Biochemist: The surface this binder covers on Geobacter's probable chemoreceptor glutamine deamidase CheD 2 is mostly loops, with some strand and helix.

The target sequence is: MSKIISVGISEHKVASDPVVLVTYGLGSCVGIALYDPEVRIGGLAHTLLPAPVREVQGAERTAKFTCWAVDLMVEELLKCGCAPERLVAKLAGGATMFEPQYRSAHGGIGERNVAAAREALERSGIPLVAEDTGGDYGRSLEFNTATGIIMVRALQQPIKQL

The starting minibinder is: MSEEEKEEINLTAFNDIVQIIAYLEDEIGFTEEDLEEIFDKVKEDNPKTPKEFLEKLLKHGEDLYREKYDNR

Computed backbone of the complex, before any changes:
């Protein structure tokens, strides 16, 4: 019987078969999944912002920032026995739900989060093998570590499998 | 609209509120006093749903930003 573990805002969790990692309410936030299919261990993060723009003093790093989330998950996955060359990534979220227009010359928060995720994955050498990003609707994810499959649910959208 | 649809919209709006507050604090650099000023104005607008709260938060956040950074 599968165990379900929820990943909240600014969090990441690492788990293995038969755990299902879930996260809800991805608007312009992104959900990042990393998976090693050989050992069936994966991680899921629910981030808020692309990267810190101010100096962060003494604070513990969390998945609040997309660039930190990837690094944190990789570190933990390697400690759990994953191989870096086997990791694959899947990405979802980054919608434009609301338009905060506070001098945004670089696009909205959702677009910036997706870009930050791509950059972090490229920097880590992890291929992005599936994604469901952008749009104007919220998403929820169910990431099954037994299979590596992500079920994406969204209001008035067909269920997607990544 | 069904109850499930309303619940999903409200949950997403709640998460967006958390994200915008983080954006105002960490990227824009608003202080606790700035955020309190914004929240007081949002409360005066008496929003009835998380989505309405988010809309007012964005409006008042933008107004304060322009006051502080576009002011001559």
């Amino acid at each position: 019987m599968s165990k379900i573990i929820s990943v909240g805002i600014s969090e990441h969790k690492v788990a293995s078969d038969p755990v299902v990692l879930v996260t809800y309410g991805l608007g312009s936030c992104v959900g990042i999944a990393l998976y090693d299919p050989e050992v069936r261990i994966g991680g899921l993060a629910h981030t808020l912002l692309p990267a810190p723009v101010r100096e962060v003093q003494g604070a513990e790093r969390t998945a609040k920032f997309t660039c930190w989330a990837v690094d944190l998950m990789v570190e933990e996955l390697l400690k759990c026995g994953c191989a870096p060359e086997r990791l694959v990534a899947k990405l979802a979220g980054g919608a434009t739900m609301f338009e905060p227009q506070y001098r945004s010359a670089h696009g909205g928060i959702g677009e910036r989060n997706v870009a930050a995720a791509r950059e972090a994955l490229e920097r880590s050498g992890i291929p992005l093998v599936a994604e469901d990003t952008g749009g104007d609707y919220g998403r929820s994810l169910e990431f099954n570590t037994a299979t590596g499959i992500i079920m994406v649910r969204a209001l008035q959208q067909p269920i997607k499998q990544l | 609209m069904s109850e499930e649809e309303k619940e999903e919209i409200n949950l997403t709006a709640f998460n967006d509120i958390v994200q915008i507050i983080a954006y105002l604090e960490d990227e824009i650099g608003f202080t606790e006093e700035d955020l309190e000023e914004i929240f007081d104005k949002v409360k005066e607008d008496n929003p009835k749903t998380p989505k309405e709260f988010l809309e007012k938060l964005l409006k008042h956040g933008e107004d304060l930003y322009r006051e502080k950074y576009d002011n001559r």

What faces that surface?

Structural biologist: The binder's first helix runs along it, while its third meets the target's loop around Phe98 and Tyr102. All structures and outcomes here are model predictions, plausible but never measured. Each round makes replacements in the parent, the best binder so far.

Biochemist: True or false: methionine in place of Tyr23, with tryptophan in place of Gly61, would favor binding.

Structural biologist: False; predicted binding is about the same, so the parent stays. Tyr23 lies against the target's Leu49, Tyr102 and Ile109. Methionine keeps only Ile109, and Trp61 finds no lasting partner. A new hydrogen bond from the binder's Asp16 may compensate.

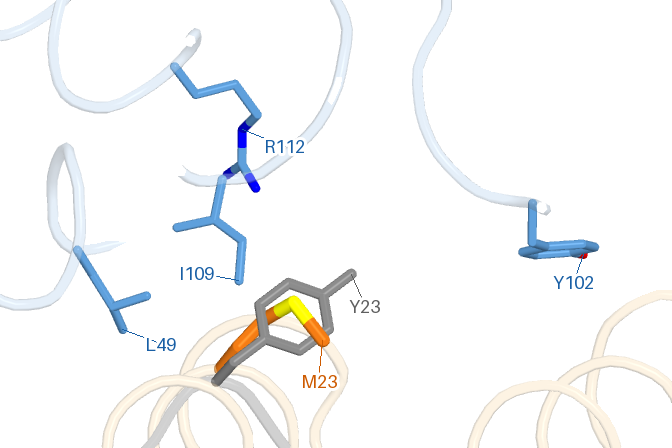
Methionine in place of Tyr23 near the target's Leu49, Tyr102 and Ile109, with the old side chain gray, the new orange and target residues blue. Only one of the repeated predictions is pictured each time, with dashes for its possible hydrogen bonds; the text goes by what most predictions agree on, which may be fewer bonds.

Biochemist: Tell me if tryptophan in place of Tyr23, with alanine in place of Lys51, compromises binding.

Structural biologist: Yes, severely in the prediction, and we drop both. The model cannot place this binder reliably. Tryptophan may crowd the tyrosine's site, or alanine may forfeit the third helix's contact between Lys51 and the target's Phe98.

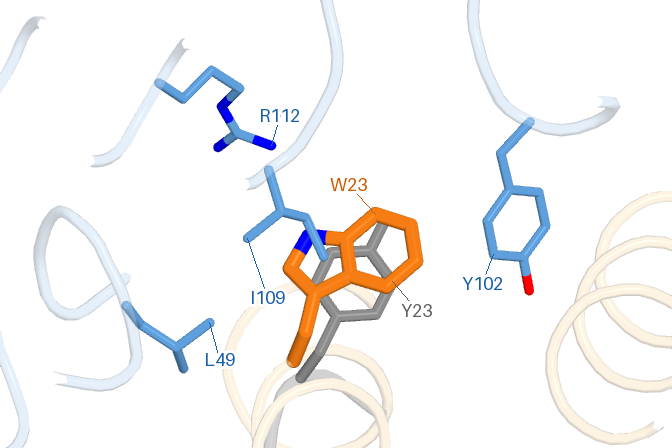
Tryptophan in place of Tyr23, with the target's Leu49, Tyr102 and Ile109.

Biochemist: What's the effect of glutamine in place of Glu27 and isoleucine in place of Glu62?

Structural biologist: Negative, as modelled; the parent stands. Neutral glutamine hydrogen-bonds to the target's Ala51 backbone but gives up the salt bridge to Arg112, a plausible cost. Ile62 still touches the target's Tyr102, though the binder's Leu24 and Tyr65 no longer do.

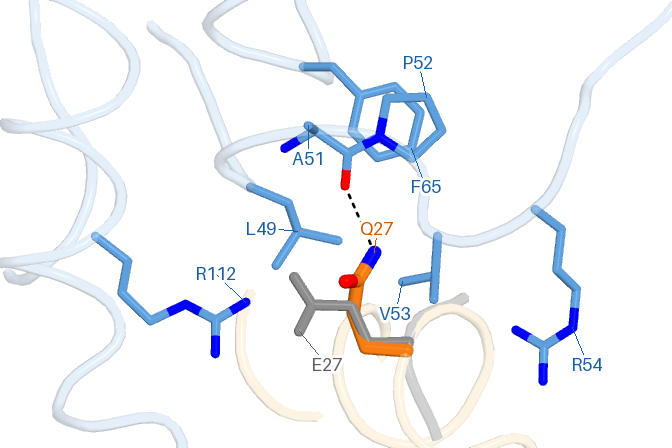
Glutamine in place of Glu27, with the target's Ala51, Val53 and Arg112.

Biochemist: True or false: serine in place of Leu11, with valine in place of Ala22, would favor binding.

Structural biologist: False; predicted binding is far worse, with no trustworthy arrangement, so neither stays. Serine may lose leucine's hydrophobic contact with the target's Tyr24. Ala22 just grazes the target's Leu48, Leu49 and Lys64, where branched valine might not fit.

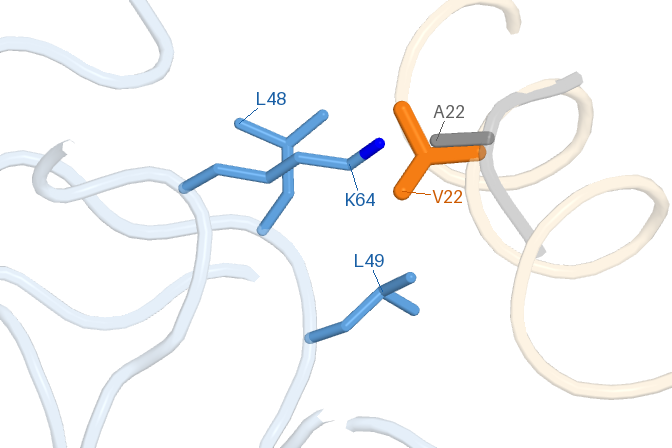
Valine in place of Ala22, overlaid on the parent's pose, with the target's Leu48, Leu49 and Lys64.

Biochemist: Do asparagine in place of Asp26 and tryptophan in place of Glu27 compromise binding?

Structural biologist: Yes, predicted binding suffers greatly, and both go. No dependable complex emerges. Removing these first-helix acids presumably costs their salt bridges to the target's Lys64 and Arg112, and tryptophan adds bulk.

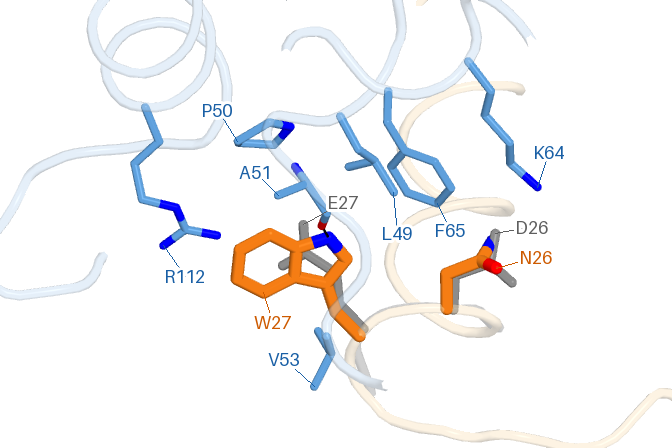
Asparagine in place of Asp26 and tryptophan in place of Glu27, with the target's Lys64 and Arg112.

Biochemist: What's the effect of phenylalanine in place of Glu8, with isoleucine in place of Glu62?

Structural biologist: Positive in the model, giving a new parent. Early in the first helix, Glu8 only brushes the target's Leu155; the broad phenyl ring covers Gly138, Arg139 and Leu155. Ile62 shifts from the target's Tyr102 to Ala105. Since Ile62 also appeared in a losing pair, I suspect the ring, though it isn't tested alone.

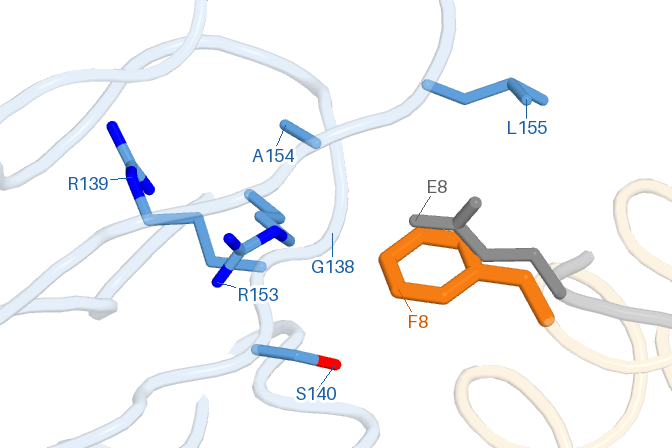
Phenylalanine in place of Glu8, with the target's Gly138, Arg139 and Leu155.

Biochemist: True or false: glutamine in place of Asp16, with tryptophan in place of Gln19, would favor binding.

Structural biologist: False; the prediction is much worse, and we keep neither. Gln16 retains a hydrogen bond to the target's Ser28 backbone and adds its side chain and Met97. Trp19 keeps glutamine's neighbors, including the target's Cys29 and Leu48, but loses its Ser28 backbone bond. Crowding is possible; the contacts alone hardly explain the drop.

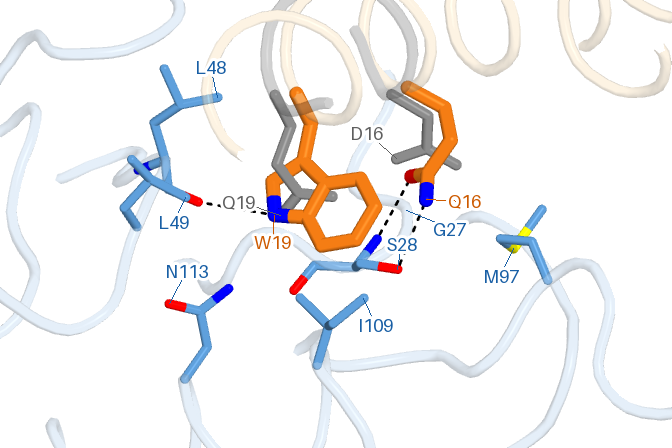
Glutamine in place of Asp16 and tryptophan in place of Gln19, with the target's Ser28, Leu48 and Met97.

Biochemist: Tell me if valine in place of Thr12, with threonine in place of Gln19, compromises binding.

Structural biologist: It doesn't; predicted binding strengthens, and this becomes the parent. Val12 keeps the target's Gly25 and trades Met97 for Gly138. Thr19 makes only light contact, surrendering glutamine's backbone bonds to the target's Ser28 and Leu48, while the binder's Asp16 gains a bond to Ser28. Perhaps a shorter side chain lets the helix settle.

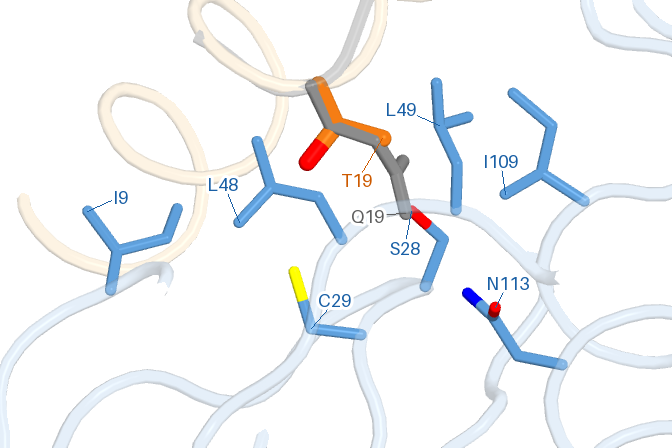
Threonine in place of Gln19, with the target's Ser28, Cys29 and Leu48.

Biochemist: And the effect of phenylalanine in place of the binder's Ile9, with glutamine in place of Ile28?

Structural biologist: Negative, by prediction, so the parent stays. Ile9 rests on the target's Leu155, which the ring scarcely reaches. Gln28 loses the backbone hydrogen bond that Ile28 makes to the target's Arg54. Either loss could matter.

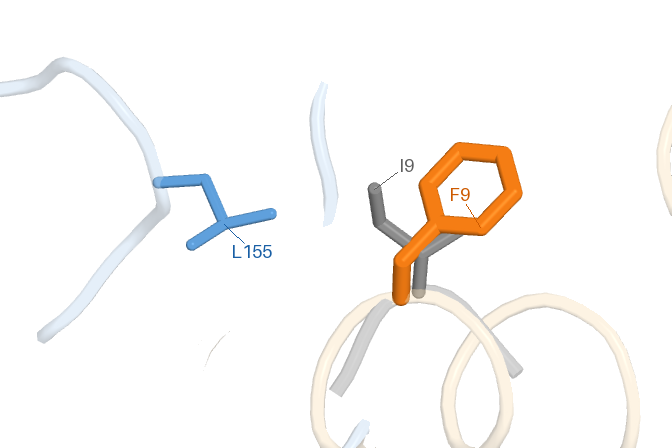
Phenylalanine in place of the binder's Ile9, with the target's Leu155.

Biochemist: True or false: serine in place of Asn15, with glutamate in place of Ile62, would favor binding.

Structural biologist: True in the model, and both carry forward. Serine keeps asparagine's hydrogen bond to the target's Gly25 backbone but not to Tyr24. It also leaves the target's Ile9, which the binder's Phe14 now reaches, suggesting a closer fit. Restored Glu62 touches the target's Gln101 as well as Tyr102.

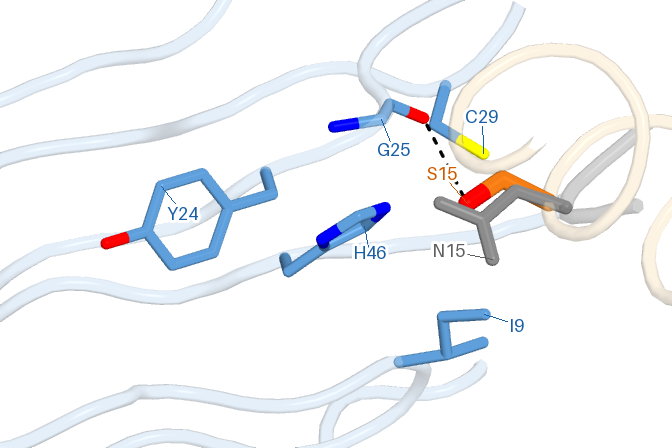
Serine in place of Asn15, with the target's Ile9, Tyr24 and Gly25.

Biochemist: Is binding compromised by valine in place of the binder's Ile9 and alanine in place of Glu27?

Structural biologist: Yes, heavily, as computed; both are discarded. Shorter valine nearly loses the target's Leu155. Alanine hardly reaches the target's Val53 and cannot pair with Arg112, so a hydrophobic contact and a salt bridge seem to go together.

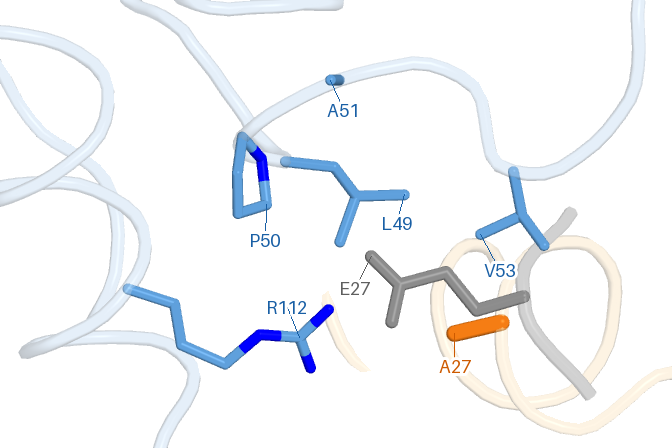
Alanine in place of Glu27, with the target's Val53 and Arg112.

Biochemist: What about isoleucine in place of Thr19, with methionine in place of Glu62?

Structural biologist: Negative, strongly so in the model, and the parent stands. Ile19 keeps the target's Leu48 and Ile109 and adds Ser28, possibly a tight squeeze. Met62 makes only glancing contact with the target's Gln101 and Tyr102, and the binder's Tyr65 loses Tyr102 too.

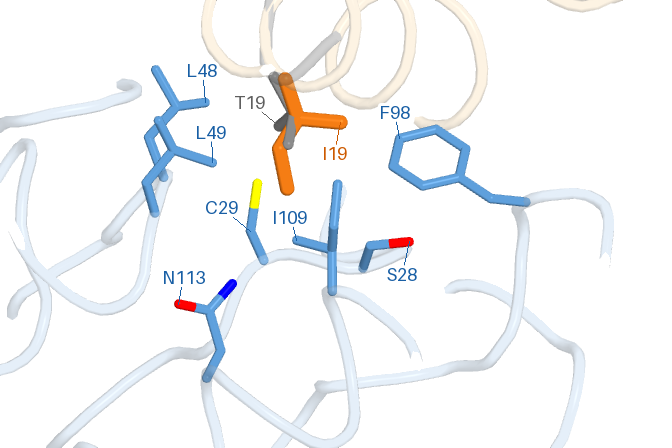
Isoleucine in place of Thr19, with the target's Ser28, Leu48 and Ile109.

Biochemist: True or false: valine in place of Thr19, with aspartate in place of Glu62, would favor binding.

Structural biologist: False; expected binding is essentially unaffected, so nothing changes. Valine, shaped like threonine, keeps the target's Leu48 and Ile109, suggesting the hydroxyl is dispensable. Asp62 holds the target's Tyr102 and swaps Gln101 for Ala105.

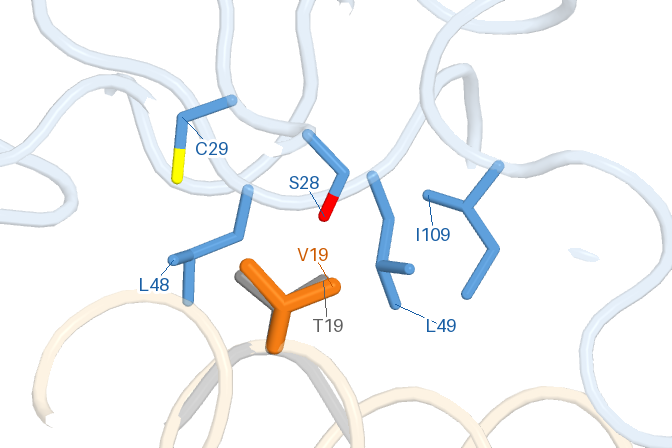
Valine in place of Thr19, with the target's Leu48 and Ile109.

Biochemist: Tell me if tyrosine in place of Asp16, with glutamate in place of Asp26, compromises binding.

Structural biologist: No, predicted binding improves, making this the parent. Tyr16 exchanges aspartate's hydrogen bonds to the target's Ser28 for bonds to the Met97 and Phe98 backbone, and lies against Gly27 and Ser28. Glu26 gives up the target's Lys64 and Arg54 but reaches Leu49, Pro52 and Phe65 and bonds to Val53's backbone. Both longer side chains cover more surface, so either could be responsible.

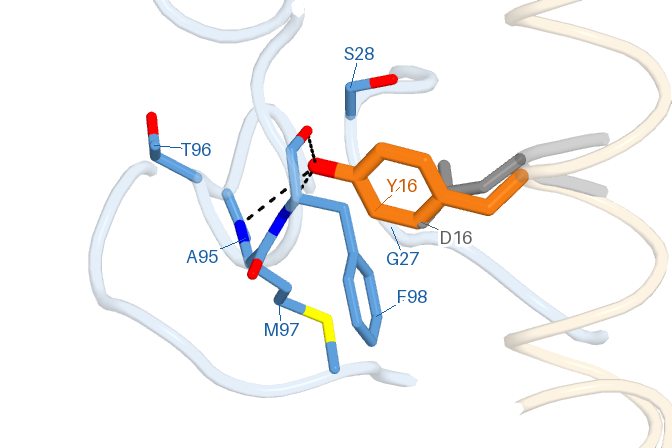
Tyrosine in place of Asp16, with the target's Gly27, Ser28, Met97 and Phe98.

Biochemist: What's the effect of asparagine in place of Leu11, with glutamate in place of Ile20?

Structural biologist: Neutral, as predicted; the parent remains. Asn11 still meets the target's Tyr24, so leucine seems unnecessary there. Glu20 trades hydrophobic contact with the target's Pro100 for a salt bridge to Arg103, while the binder's Tyr23 slips from Pro100 and Tyr102 to Leu49.

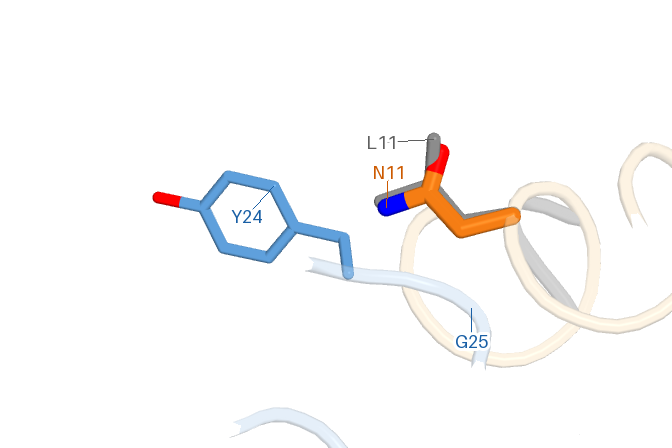
Asparagine in place of Leu11, with the target's Tyr24 and Gly25.

Biochemist: True or false: glutamate in place of Ile20, with leucine in place of Lys51, would favor binding.

Structural biologist: False; modelled binding is about level, and neither is kept. Leu51 meets the target's Phe98 as lysine does. Glu20 again pairs with the target's Arg103, Tyr23 shifts as before, and Tyr16 loses its bond to the target's Phe98. Gains and losses apparently cancel.

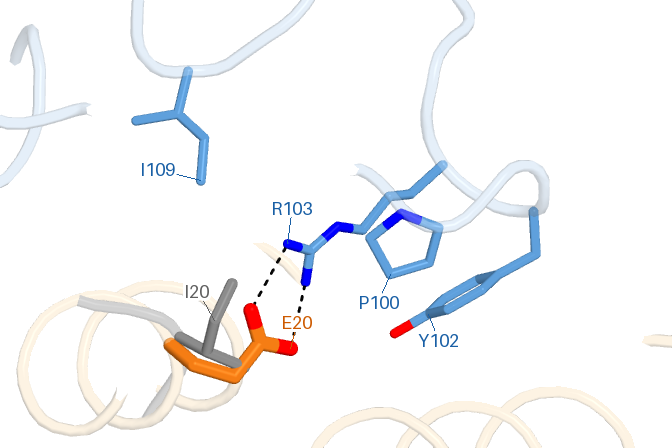
Glutamate in place of Ile20, with the target's Pro100, Tyr102 and Arg103.

Biochemist: Which design comes out best?

Structural biologist: The current parent, carrying Phe8, Val12, Ser15, Tyr16, Thr19 and Glu26. It is predicted to bind far better than the start, with a confidently modelled interface.

Its sequence is: MSEEEKEFINLVAFSYIVTIIAYLEEEIGFTEEDLEEIFDKVKEDNPKTPKEFLEKLLKHGEDLYREKYDNR

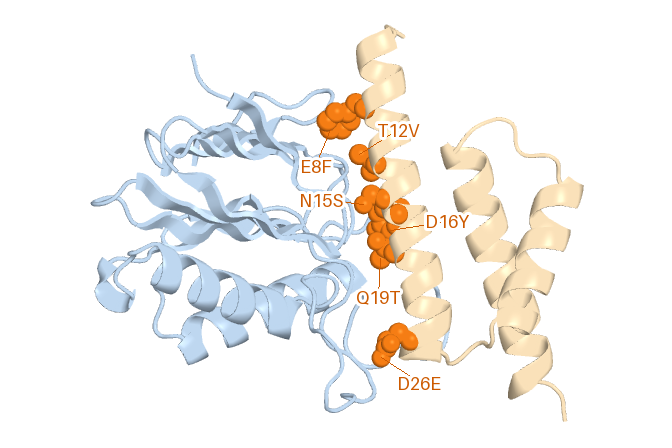
The final complex, with the target pale blue, the binder pale orange and side chains differing from the start as orange spheres.

Biochemist: So what does this target want?

Structural biologist: The predictions favor a first helix with aromatic rings at 8, over the target's Gly138, Arg139 and Leu155, and at 16, beside its Met97 and Phe98. They favor isoleucine at 9 against the target's Leu155 and compact residues between: valine at 12, serine at 15, and threonine or valine at 19. Further along, Tyr23 meets the target's Tyr102 and Ile109, Glu26 its Val53 loop, and Glu27 its Arg112. The third helix covers the target's Phe98 with Lys51, Leu54 and Leu58, and its Tyr102 with Glu62 and Tyr65.

Avoid removing the charge at 27, replacing Ile9 with valine or phenylalanine, enlarging Ala22, or putting tryptophan at 19 or 23 or isoleucine at 19. Every replacement comes paired with another, so these preferences remain inferences.